Interviewer: The starting design is a 67-residue minibinder against a bacterial Transposase IS200-like domain-containing protein.

Target: MGRSRYKVLEDRPHFVTCTTVNWIPIFSHPEFAQIILNSLKFLHDQHRLILHSYVLMENHLHLIGTAENLSKEIRTFKSFTARSIIDQLKQNQSHHLLTQLKAAKLPHKTDQEYQLWQEGFHPQAILTEEMLWQKLDYIHNNPVKRGYIDDPLHWRYSSYRNYQDLPGLIPIEIIS

Starting binder: MEEYYRRQFRKALRLAAALGSDELVERVVAAFRRALENGEVDEDELQDLQLDIGREIVRADERARRQ

How does it sit?

Designer: Mostly on its third helix. There, binder Asp44, Asp48 and Arg55 form salt bridges with target Lys145, Arg146 and Glu58 respectively, and binder Gln47 hydrogen-bonds to target Tyr138. The first and third helices pack around target Trp23, while binder Ile57 and Val58 cover target Ile24. Every structure and outcome here is a computed prediction, not a laboratory measurement. Each design is compared with the template, the best design so far.

Interviewer: Is the binder substitution Y4W a help, a hindrance or neither?

Designer: Neither, by prediction. Tyrosine and tryptophan both lack a lasting target contact at this first-helix position.

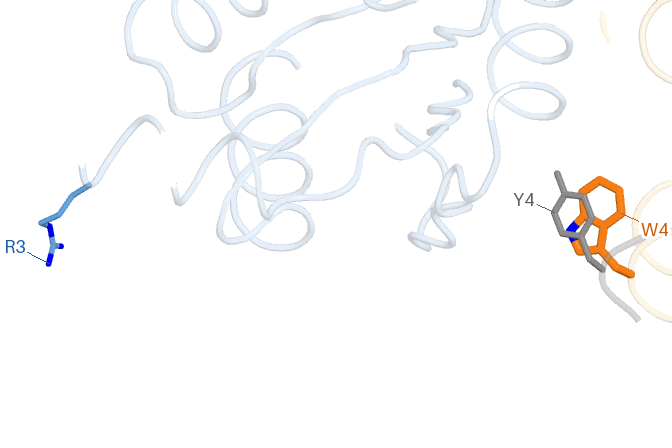
Y4W near target Arg3, with the old side chain gray, the new one orange and target residues blue. Each close-up shows one of several predicted models, with close polar atoms joined by dashes; only those that persist from model to model count as bonds in the text.

Interviewer: Consider Y5Q. Does it raise, lower or preserve binding?

Designer: It preserves predicted binding. The neighboring position also holds no steady contact, whether aromatic or polar.

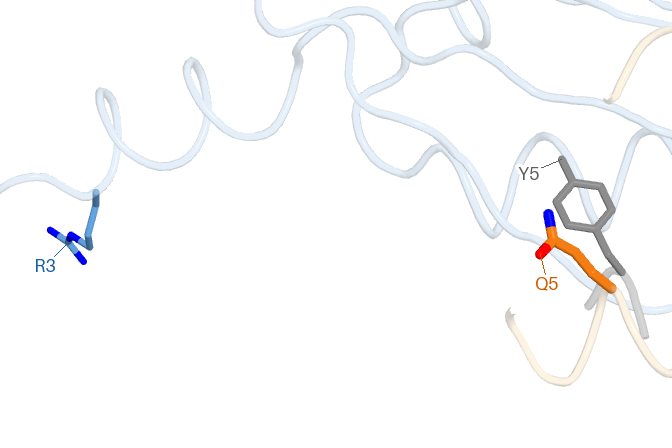
Y5Q with target Arg3.

Interviewer: Does E2H make the association less stable?

Designer: No, modelled stability is about the same. This loop residue engages the target neither as glutamate nor as histidine.

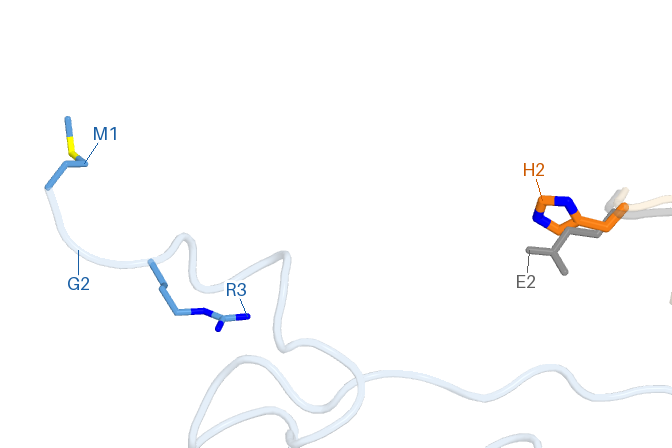
E2H with target Met1, Gly2 and Arg3.

Interviewer: Does L51F tend to improve or spoil binding?

Designer: It seems to do neither in the predictions. On the third helix, binder Leu51 rests against target Glu58 and Arg146. The larger ring reaches target Met57, Asn59, His60, Arg146 and Tyr148, but that wider footprint brings no advantage.

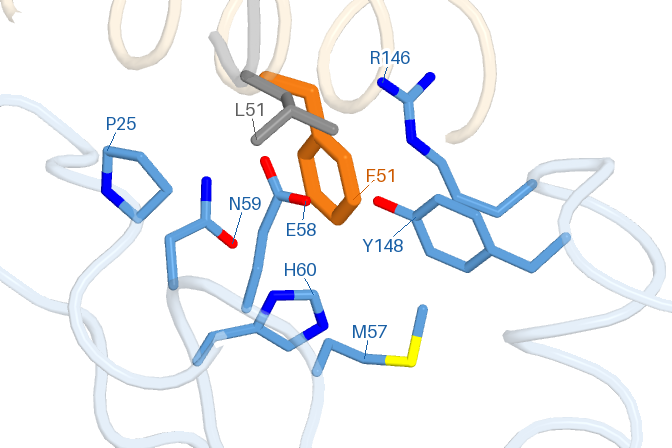
L51F with target Met57, Glu58, Asn59, His60, Arg146 and Tyr148.

Interviewer: What is your verdict on D48Q?

Designer: A predicted help, and this design becomes the template. Binder position 48 trades its salt bridge with target Arg146 for a hydrogen bond. One turn away, binder Asp44 gains a salt bridge and a backbone hydrogen bond with that arginine, and binder Gln47 settles against target His60. Removing one charge may let the neighbors engage better.

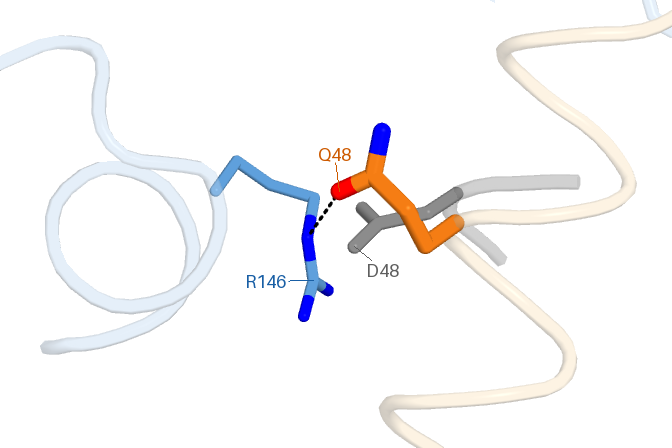
D48Q with target Arg146.

Interviewer: Take L51P. Is binding raised, lowered or preserved?

Designer: Predicted binding is greatly lowered. Leucine leans on target Glu58 in the template, whereas with proline the binder cannot be placed reliably. Proline lacks a backbone amide hydrogen and probably distorts the main binding helix.

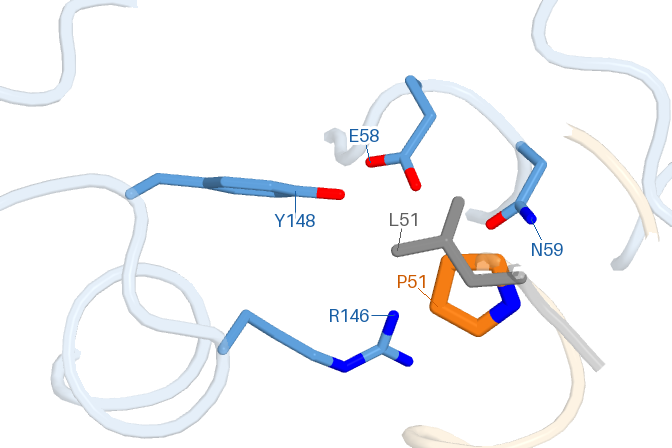
L51P with target Glu58, Asn59, Arg146 and Tyr148.

Interviewer: Does R55V destabilize the association?

Designer: No, computed stability hardly changes. Valine only grazes target Pro25, giving up the salt bridge to target Glu58 and the hydrogen bond to target Tyr148. Binder Gln47 and Gln48 also lose contacts, while binder Asp44 gains packing against target Lys145. The arginine appears dispensable, though the template keeps it.

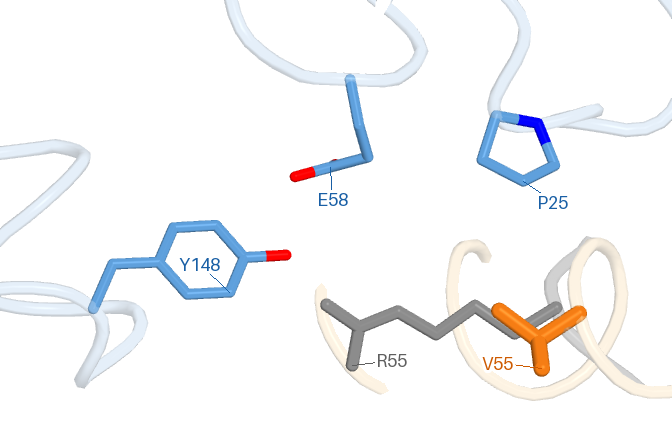
R55V with target Pro25, Glu58 and Tyr148.

Interviewer: Does L51I improve or spoil binding?

Designer: It improves predicted binding greatly and is carried forward. The side chain's contact shifts from target Glu58 to target Arg146. Binder Glu43 now meets target Tyr138, and binder Asp44 packs against target Lys145 and Arg146. Isoleucine branches closer to the backbone, which may seat the helix better. Touching the arginine cannot be the whole explanation, since phenylalanine does that too.

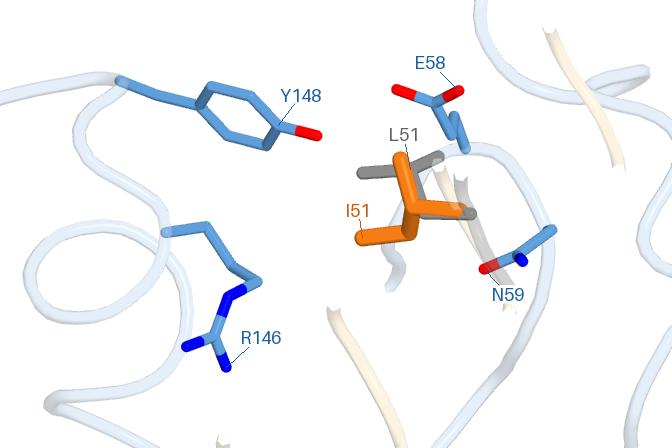
L51I with target Glu58, Asn59, Arg146 and Tyr148.

Interviewer: On this template, is Y4W a help, a hindrance or neither?

Designer: Neither, really, as modelled. Binder Tyr4 now lies against target His122, and tryptophan does likewise. Binder Lys11 gains contact with target Asn22, and binder Gln47 a hydrogen bond to target Arg146, without a net benefit. Tyrosine stays.

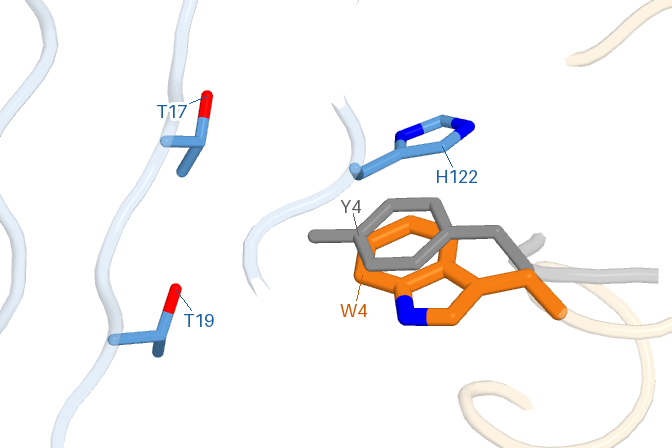
Y4W with target Thr17, Thr19 and His122.

Interviewer: Consider Q47E with D61A. Do they raise, lower or preserve binding?

Designer: They raise predicted binding, and both enter the template. Binder Glu47 keeps glutamine's hydrogen bonds to target His60, Tyr138 and Asn142, and its negative charge adds a salt bridge to target Arg146. Farther along the helix, binder Asp61 brushes target His96 and Gln100, and alanine brushes only the latter. The salt bridge is a plausible cause, but the substitutions come together, so neither can take the credit.

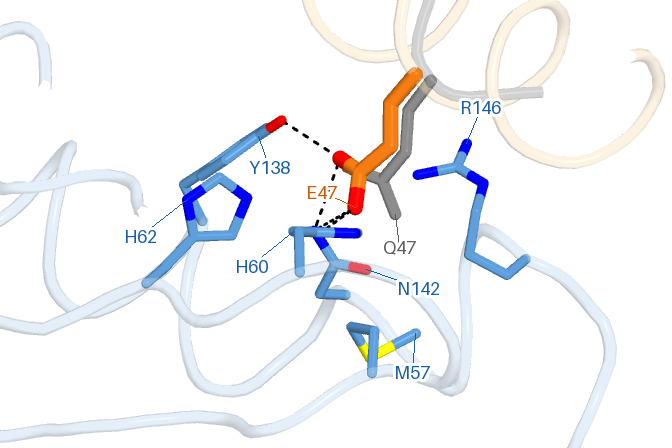
Q47E with target His60, Tyr138, Asn142 and Arg146.

Interviewer: Do E47Q and I51K together make the association less stable?

Designer: Yes, far less stable in the prediction, with no dependable binding arrangement. Both template residues touch target Arg146, and this pair removes a negative charge and adds a positive one beside it. Repulsion from lysine is a reasonable suspect, since earlier templates tolerate glutamine, but its effect is not isolated.

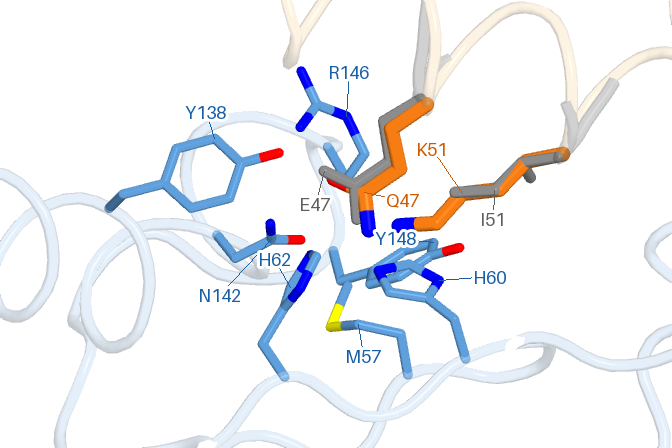
E47Q and I51K laid onto the template's pose, with target His60, Tyr138, Asn142, Arg146 and Tyr148.

Interviewer: Does D44I tend to improve or spoil binding?

Designer: It is expected to do neither. Binder Asp44 forms salt bridges with target Lys145 and Arg146. Isoleucine instead packs against target Tyr138 and Lys145, with a backbone hydrogen bond to target Arg146. Those contacts may offset the lost charge. The template retains aspartate.

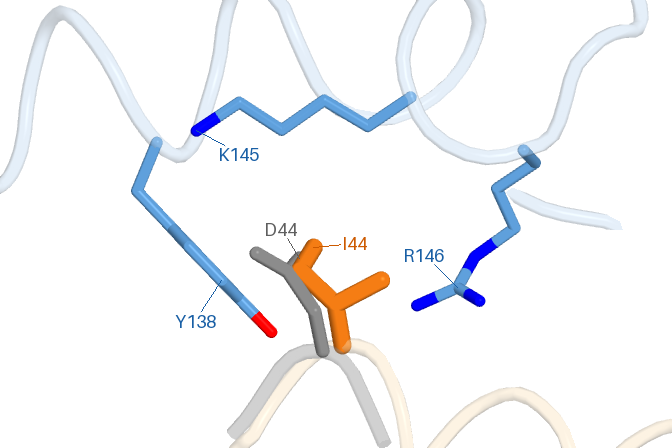
D44I with target Tyr138, Lys145 and Arg146.

Interviewer: What is your verdict on G54I with R55E?

Designer: A large predicted hindrance, leaving the binder's placement uncertain. Binder Gly54 skims the target loop from Asn22 to Pro25, where isoleucine may not fit. Glutamate in place of binder Arg55 would also face a like charge in target Glu58. Crowding, repulsion or both could be responsible.

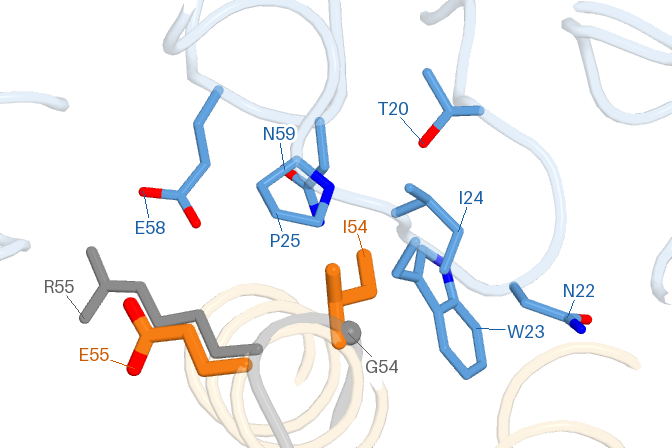
G54I and R55E laid onto the template's pose, with target Asn22, Trp23, Ile24, Pro25 and Glu58.

Interviewer: Take D44E with I57L. Is binding raised, lowered or preserved?

Designer: Lowered, according to the prediction. The longer binder Glu44 keeps both salt bridges, and its packing moves from target Arg146 to target Tyr138 and Lys145. Binder Leu57 still touches target Ile24 and adds target Asn22. These contacts do not explain the loss or show which substitution causes it.

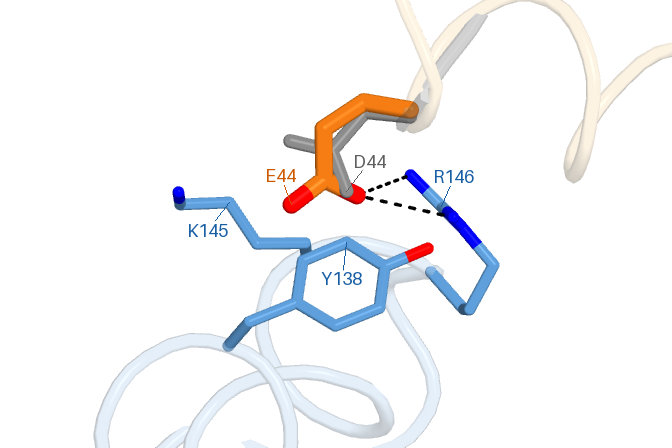
D44E with target Tyr138, Lys145 and Arg146.

Interviewer: Does A61Q make the association less stable?

Designer: Yes, modelled stability falls. Alanine scarcely reaches target Gln100, while glutamine packs against it and forms a hydrogen bond. That looks favorable, so the contacts leave the decline unexplained.

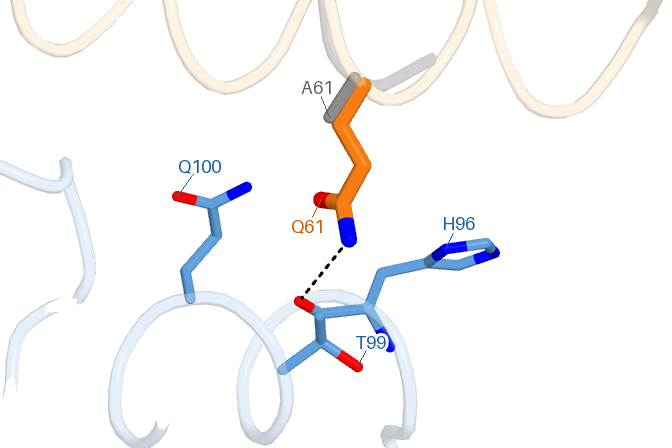
A61Q with target His96, Thr99 and Gln100.

Interviewer: Does E47L improve or spoil binding?

Designer: It spoils predicted binding. Leucine still rests against target His60 and Arg146, but loses the salt bridge and the hydrogen bonds to target His60, Tyr138 and Asn142. This polar site apparently needs more than a side chain that fills it.

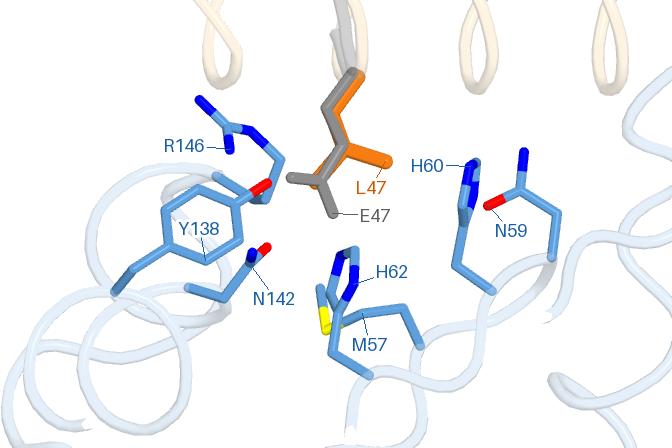
E47L with target His60, Tyr138, Asn142 and Arg146.

Interviewer: Which design is best overall?

Designer: The one carrying Q47E, D48Q, L51I and D61A. Its predicted binding is far better than the starting design's, and its interface is modelled with confidence.

Final binder: MEEYYRRQFRKALRLAAALGSDELVERVVAAFRRALENGEVDEDELEQLQIDIGREIVRAAERARRQ

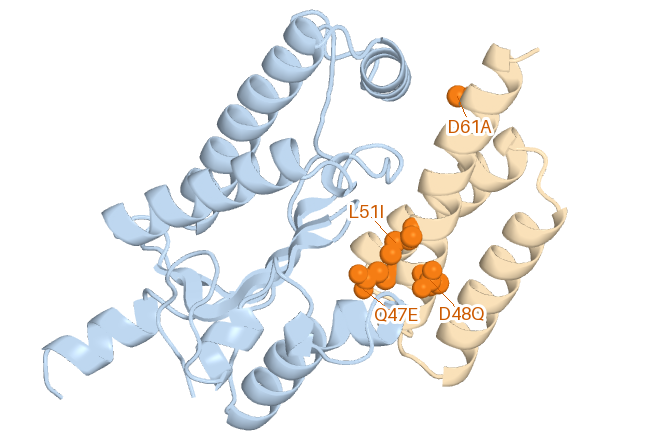
The final complex, with the target pale blue, the binder pale orange and side chains that differ from the start as orange spheres.

Interviewer: What does this target want from a binder?

Designer: The predictions favor an intact helix fitted around target Arg146. On the binder, that means glutamate at 47 to pair with the arginine and hydrogen-bond to target His60, Tyr138 and Asn142, neutral glutamine at 48, and isoleucine at 51. Binder position 44 accepts aspartate or isoleucine, 55 accepts arginine or valine, and 61 does better with small alanine than with glutamine.

A largely hydrophobic patch completes the modelled interface, with binder Lys11, Ala12, Leu15, Gln50 and Ile53 around target Trp23, and binder Ile57 and Val58 on target Ile24, although no substitution isolates its contribution. The predictions argue against proline at binder position 51 and leucine at 47. Less certainly, because the evidence comes from pairs, they disfavor D44E with I57L, a positive charge at 51, and bulk at 54 combined with a negative charge at 55.